# Substitutions in a minibinder against a bacterial cupin domain

The starting design is a 93-residue minibinder that lays two strands and a loop against the strands of its target, a bacterial cupin type-2 domain-containing protein.

Target sequence: MTHEQNSSRFAGETTAAMNTAELEKQLHNEGFRHTYVWEDGPDRRYSDHTHPVETGHIILEGEMTLTMGGRSTTYRAGERCDGPAGAVHAACMGSAGCRYLIGEK

Starting design: GLRIVVKAVLDEYEGKLRAYIQVQILDDNNHDIPGSLHNITVKNPTVKKAQKEVVKILKENGHSKKVQKGAKELAKEVMKELLEEQKKKEVLQ

The predicted pose of the binder on its target:
Amino acid sequence: MTHEQNSSRFAGETTAAMNTAELEKQLHNEGFRHTYVWEDGPDRRYSDHTHPVETGHIILEGEMTLTMGGRSTTYRAGERCDGPAGAVHAACMGSAGCRYLIGEK
Amino acid sequence: GLRIVVKAVLDEYEGKLRAYIQVQILDDNNHDIPGSLHNITVKNPTVKKAQKEVVKILKENGHSKKVQKGAKELAKEVMKELLEEQKKKEVLQ
């Protein structure tokens, strides 16, 4: 049995750390109550699913391809994608994985 | 083969600590098994609370006892590390 741990540990690049704190503040100002950094490894795929609340995603490193409503869009560092409450979506992370900031309302 | 993945982060909002826990079953290509993704929020988390919530959602969604037990053990390890790290950060701050 194996496990993976998603740590909120600082990853070493100081410029990214500064931007993350500012981005978390921005999400809080927009009404996202819970903010956290999430990291997925290469090619990680999430099949179709939903969230009960609106979510915001700001890409910090790597790439995320979001598929929703039959459309796929790839987001890179600095870009943002949000998921309305209840919207069915799938995601796939790029070949270098993806690190991103999540907000939940 | 198939593997159980338990990942978690701690989040603090308005002075209250919460754990966001993700449980999934992945294949060798890091692709999820459809229907295996479960997201759980645990307020004022402890290792035992997190384990209970993980088992509960897996049981409610029809996962085998082997999966429930494996995820319970993984949740213990993940939450132990996170809560220990949180205590260290609070001391250093």
């Amino acid at each position: 049995m194996t496990h993976e741990q998603n740590s909120s540990r600082f990853a070493g690049e100081t410029t990214a750390a500064m931007n993350t704190a500012e981005l978390e503040k921005q999400l809080h100002n927009e009404g996202f109550r819970h903010t956290y950094v999430w990291e997925d490894g290469p090619d990680r795929r999430y099949s179709d699913h939903t969230h009960p609340v609106e979510t915001g995603h700001i890409i910090l490193e790597g790439e995320m391809t979001l598929t929703m409503g039959g459309r796929s869009t790839t987001y890179r560092a600095g870009e943002r994608c949000d998921g309305p409450a209840g919207a069915v979506h799938a995601a796939c992370m790029g070949s270098a994985g993806c690190r991103y900031l999540i907000g939940e309302k | 083969g198939l593997r159980i993945v338990v990942k978690a982060v701690l989040d603090e909002y308005e002075g209250k600590l919460r754990a966001y826990i993700q449980v999934q079953i992945l294949d060798d290509n890091n692709h999820d098994i459809p229907g295996s993704l479960h997201n759980i929020t645990v307020k004022n988390p402890t290792v035992k609370k997190a384990q209970k919530e993980v088992v509960k959602i897996l049981k409610e969604n029809g996962h085998s006892k082997k999966v429930q037990k494996g995820a319970k053990e993984l949740a213990k390890e993940v939450m132990k590390e996170l809560l220990e790290e949180q205590k260290k950060k609070e001391v250093l701050q």

On the binder's first strand, Lys7 forms a salt bridge with target Asp40, and Val9 rests on target Tyr36 and Trp38. The second strand runs past target His34, Trp38, Tyr46 and Arg44. In the following loop, binder Asn30 and Asp32 make backbone hydrogen bonds with target Arg45, while the binder's second helix meets the target's N-terminal segment.

All structures here are computed, so every effect on binding is a prediction, not a measurement. Each step is compared with the parent, the best design up to that point.

## Step 1: Y20K and H31K

With Y20K and H31K, predicted affinity is much higher. On the second strand, Tyr20 lies against target Tyr36 and Trp38. Lys20 keeps the Tyr36 contact and adds a salt bridge to target Glu104. In the loop, Lys31 touches target Arg45 as histidine does, despite the like charge, and also reaches target Ser47. The new charge pair plausibly helps, though neither substitution is tested alone. Both are carried forward.

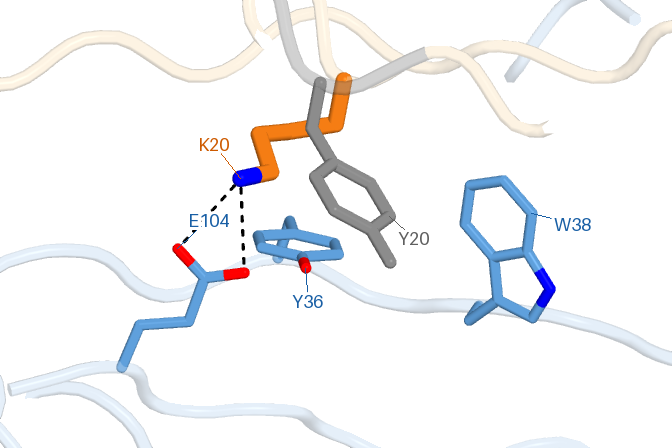
Y20K beside target Tyr36, Trp38 and Glu104, with the old side chain gray, the new one orange and target residues blue. These views use one predicted model apiece and draw its polar contacts as dashes; the text goes by what most predictions agree on, which may be fewer bonds.

## Step 2: V5E

V5E leaves predicted affinity about the same. In this parent, neither valine nor glutamate at this first-strand position holds a lasting contact with the target. The parent is retained.

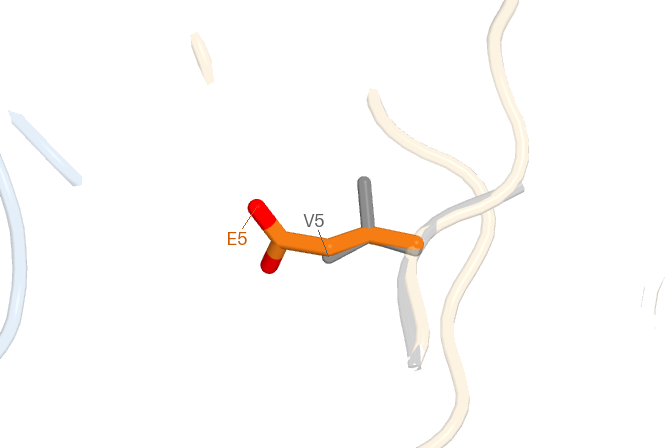
V5E, with no target residue near enough to be drawn.

## Step 3: D32L and L82Y

D32L with L82Y is expected to hurt binding badly. The parent's Asp32 forms a salt bridge with target Arg44 and hydrogen bonds with target Ser47, which a leucine side chain cannot do. Binder Leu82, in the second helix, has no stable contact to lose. The variant cannot be placed reliably on the target, so blaming the loop is an inference.

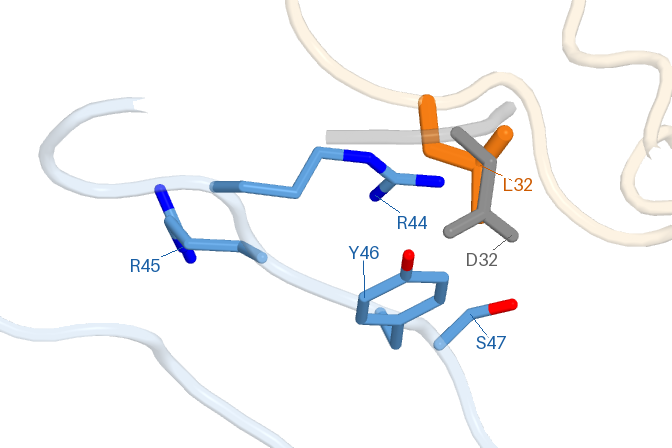
D32L laid onto the parent's pose, with target Arg44, Arg45, Tyr46 and Ser47.

## Step 4: Q22I and E85Q

The pair Q22I and E85Q is computed to be unfavorable. On the second strand, Gln22 touches target Trp38 and hydrogen-bonds to target Tyr46, whereas Ile22 keeps only Trp38. Binder Asn30 and Asp32 also lose their hold on target Arg44. Helix position 85 is unengaged before and after, making position 22 the likelier cause.

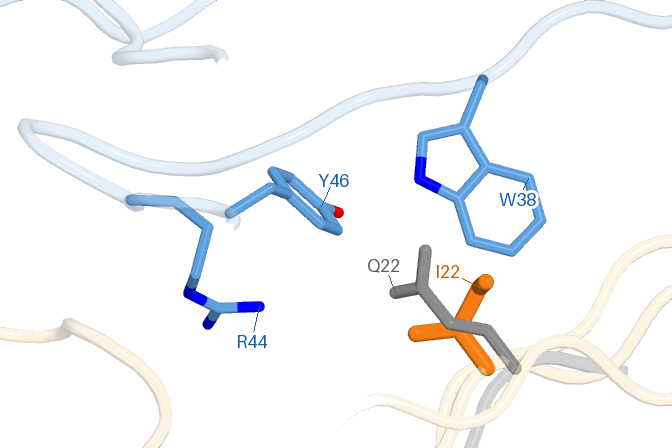
Q22I with target Trp38, Arg44 and Tyr46.

## Step 5: N30M and E85M

N30M and E85M are predicted to impair binding severely. The parent's Asn30 hydrogen-bonds to the backbone of target Pro42 and lies along target Arg44, while binder Glu85 has no steady partner. Methionine lacks asparagine's polar amide, which may matter, but the variant has no trustworthy binding geometry to inspect.

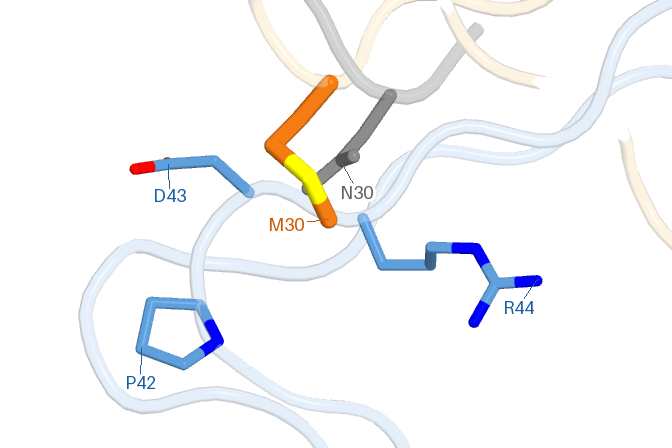
N30M with target Pro42, Asp43 and Arg44.

## Step 6: R18T and E85Y

Predicted affinity is lower with R18T and E85Y. Arg18, on the second strand, lies against target His34, hydrogen-bonds to it and pairs with target Glu104. The short Thr18 only grazes His34. Binder Tyr85 gains a contact with target Phe10, apparently too little to compensate.

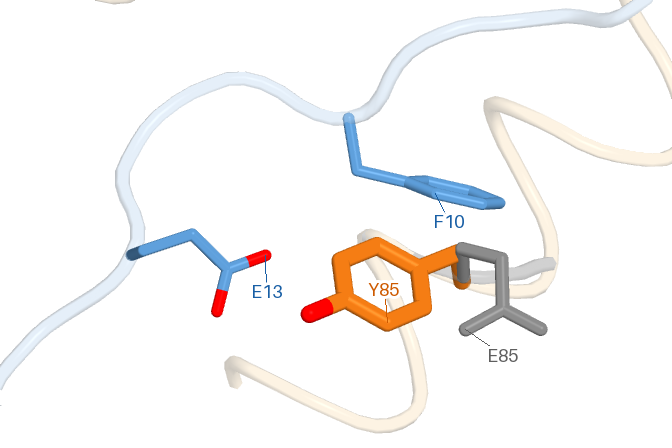
E85Y near target Phe10 and Glu13, with the old binder laid onto the new pose.

## Step 7: Y13Q and N30K

Together, Y13Q and N30K are computed to be strongly unfavorable. On the first strand, Gln13 stays against target His34 but trades tyrosine's packing against target Arg33 for a hydrogen bond to its backbone. Binder Lys30 keeps the bonds to target Pro42 and Arg45 yet loses contact with target Arg44. A positive charge may sit poorly beside that arginine, although the two effects cannot be separated.

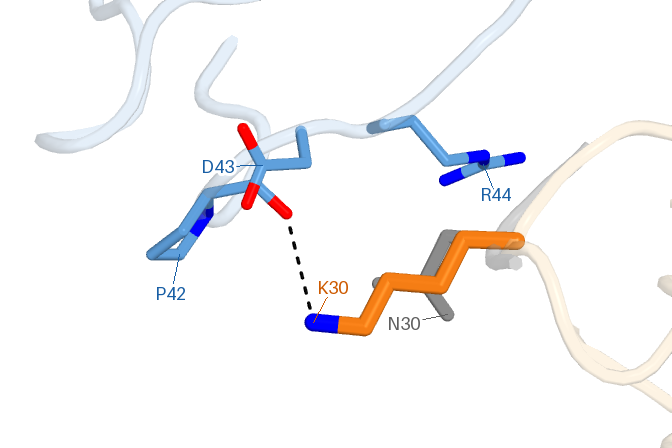
N30K with target Pro42, Asp43 and Arg44.

## Step 8: A8L and R18S

A8L with R18S is expected to hurt. On the first strand, Ala8 only brushes target Trp38, and leucine adds just a glancing contact with target Ser7. Binder Ser18 gives up arginine's contacts with target His34 and Glu104. As with threonine, a small side chain here seems to leave His34 poorly covered.

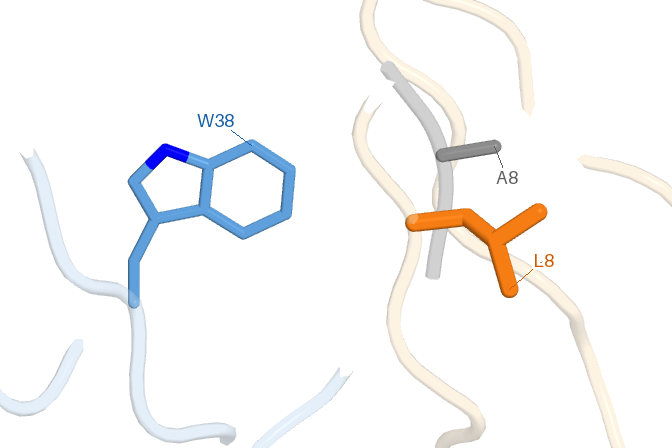
A8L beside target Trp38.

## Step 9: K7Q and Y13D

K7Q and Y13D are computed to be roughly neutral. Binder Gln7 keeps lysine's contacts with target Trp38 and Glu39 but loses the salt bridge to target Asp40, while binder Asp13 gains one to target Arg33. The binder shifts, and its Asp11 loses a hydrogen bond to target His34. Gains and losses may cancel, and the parent stays.

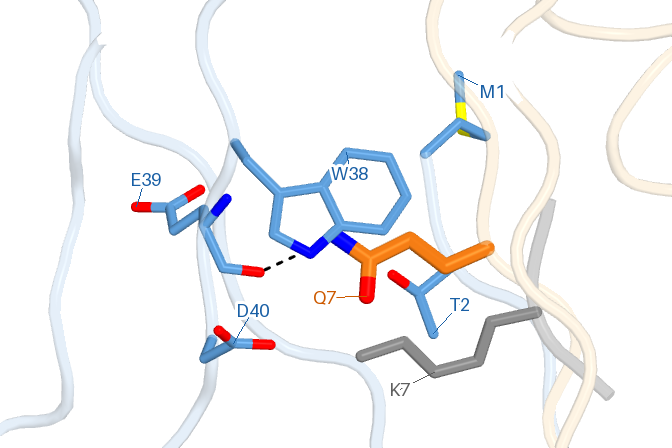
K7Q with target Met1, Thr2, Trp38, Glu39 and Asp40.

## Step 10: N30L

N30L alone makes predicted affinity much lower. Leucine is close to asparagine in size, but its side chain cannot hydrogen-bond to the backbone of target Pro42. No dependable complex emerges, so that mechanism is inferred, but the loss itself traces to binder position 30.

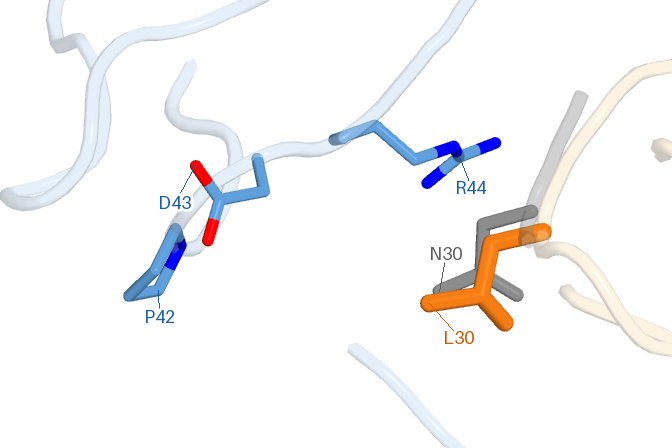
N30L with target Pro42, Asp43 and Arg44.

## Step 11: Y13F and E85I

Predicted binding is essentially unchanged by Y13F and E85I. Binder Phe13 covers target Arg33 and His34 as tyrosine does, suggesting that the hydroxyl is dispensable. Binder Ile85 merely skims target Arg9. Neither substitution is kept.

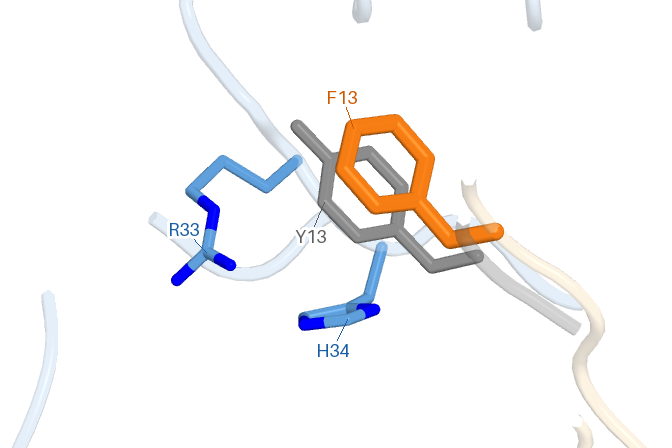
Y13F with target Arg33 and His34.

## Step 12: R18Y

R18Y is predicted to improve binding. Tyr18 rests against target His34, without arginine's hydrogen bond to it or the salt bridge to target Glu104, so the contacts alone do not explain the gain. Taken with the threonine and serine variants, the result suggests that bulk against His34 matters, and that a flat ring may supply it best. This variant becomes the parent.

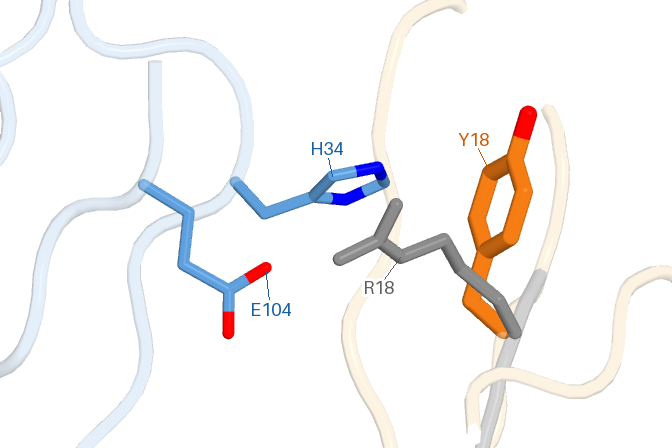
R18Y with target His34 and Glu104.

## Step 13: Q22V and N30V

Combining Q22V and N30V is expected to hurt greatly. In the parent, these amide side chains hydrogen-bond to target Tyr46 and the backbone of target Pro42, respectively. Valine can do neither, which fits the earlier losses at both positions, though the variant's placement is too uncertain to show new contacts.

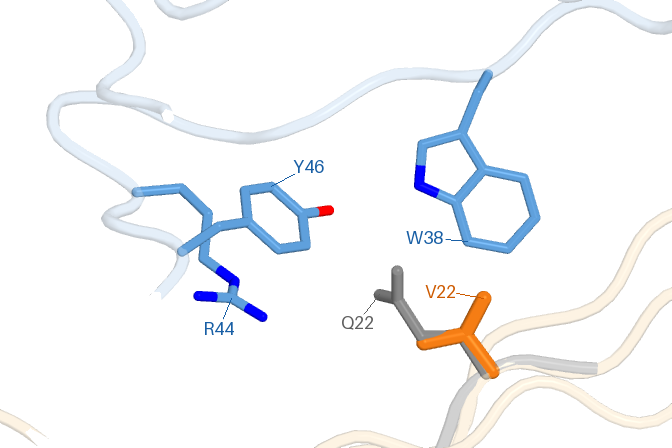
Q22V laid onto the parent's pose, with target Trp38, Arg44 and Tyr46.

## Step 14: Q22N

Q22N is predicted to impair binding. Asn22 still touches target Trp38 but loses both the packing and the hydrogen bond with target Tyr46. The amide is the same and the chain one carbon shorter, so reach appears to matter along with polarity.

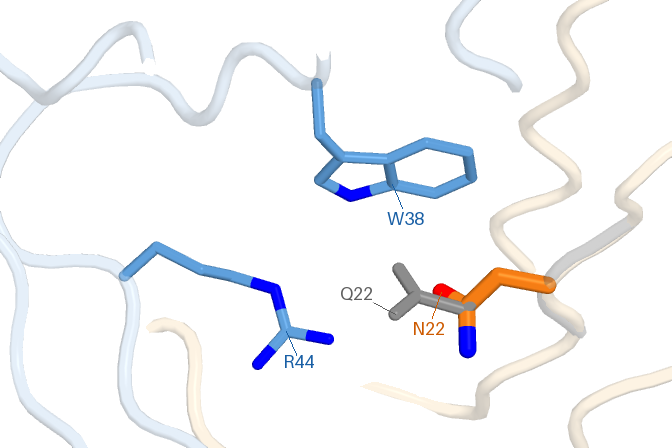
Q22N near target Trp38 and Arg44, with the old binder laid onto the new pose.

## Step 15: K7F and D32M

With K7F and D32M, predicted affinity is far lower. The parent pairs Lys7 with target Asp40 and Asp32 with target Arg44, and nonpolar replacements can make neither salt bridge. The bound arrangement is left unresolved, but the tolerance of glutamine at position 7 casts more suspicion on position 32.

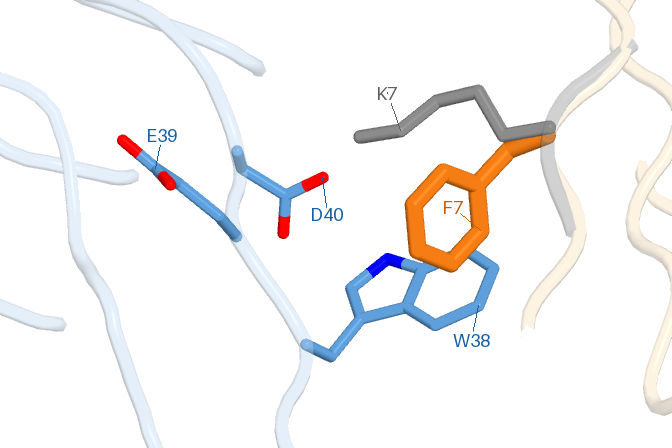
K7F laid onto the parent's pose, with target Trp38, Glu39 and Asp40.

## Step 16: L26Q and D32E

L26Q with D32E is computed to be highly unfavorable. On the second strand, Leu26 leans on target Arg44, which Gln26 scarcely reaches. Binder Glu32 keeps the salt bridge to Arg44 and the hydrogen bonds to target Ser47, but fits less closely against that serine. The binder shifts, its Val5 meeting target Glu4 and its Leu37 leaving target His49. Either the longer acid or the lost leucine could be responsible.

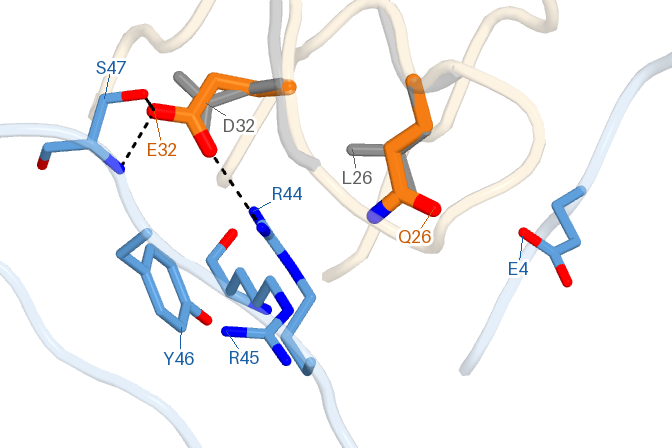
D32E and L26Q near target Glu4, Arg44, Arg45, Tyr46 and Ser47, with the old binder laid onto the new pose.

## Step 17: V5E and Q24A

V5E with Q24A is expected to help. On the second strand, Ala24 gives up glutamine's hydrogen bond to target Arg44, and binder Glu5 now forms a salt bridge with that arginine. Binder Asn30 no longer packs against it. Since V5E alone is neutral in an earlier parent, trimming position 24 may give the glutamate access, although Q24A is never tested alone. Both are kept.

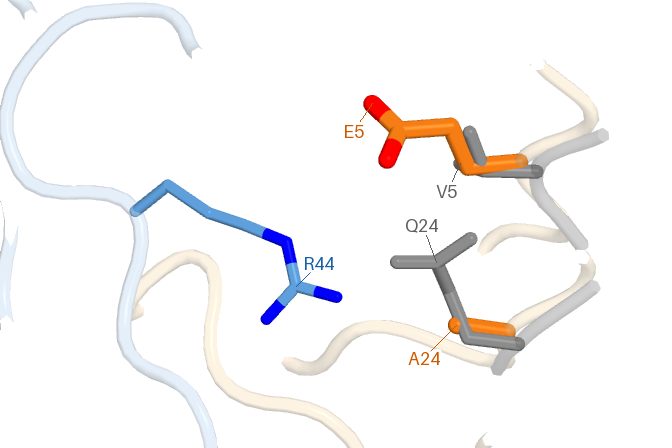
Q24A and V5E with target Arg44.

## The final design: V5E, R18Y, Y20K, Q24A and H31K

The variant from step 17 ranks best overall, with much higher predicted affinity than the start and a confidently modeled interface.

Final design: GLRIEVKAVLDEYEGKLYAKIQVAILDDNNKDIPGSLHNITVKNPTVKKAQKEVVKILKENGHSKKVQKGAKELAKEVMKELLEEQKKKEVLQ

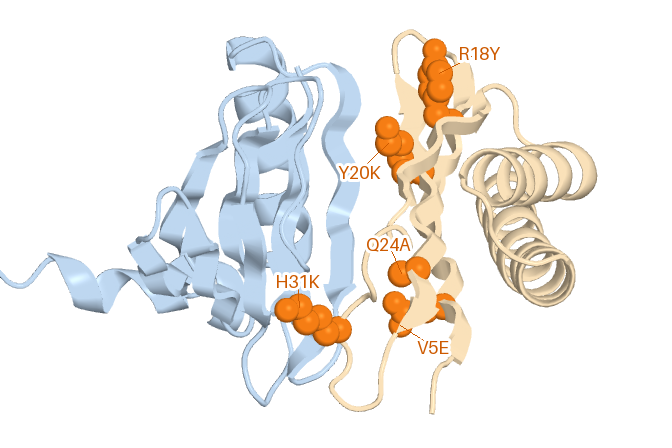
The whole final complex, with the target pale blue, the binder pale orange and side chains that differ from the start as orange spheres.

## What this target wants from a binder

The predictions favor a closely fitted polar loop along target Pro42 to Ser47, with asparagine at binder position 30 and aspartate at 32. Around target Arg44, they favor keeping binder Leu26 and combining Glu5 with a small Ala24.

Along the strands, they favor binder Gln22, long enough to bond to target Tyr46, and a large side chain at 18, best of those tried tyrosine, against target His34. Binder Lys20 pairs with target Glu104 and is favored in combination with Lys31. Binder Val9, never varied, covers target Tyr36 and Trp38. Binder positions 7, 13 and 85 tolerate some change.

The choices to avoid are those that accompany lower predicted affinity: nonpolar or longer side chains at binder positions 30 and 32, shorter or nonpolar ones at 22, and small ones at 18.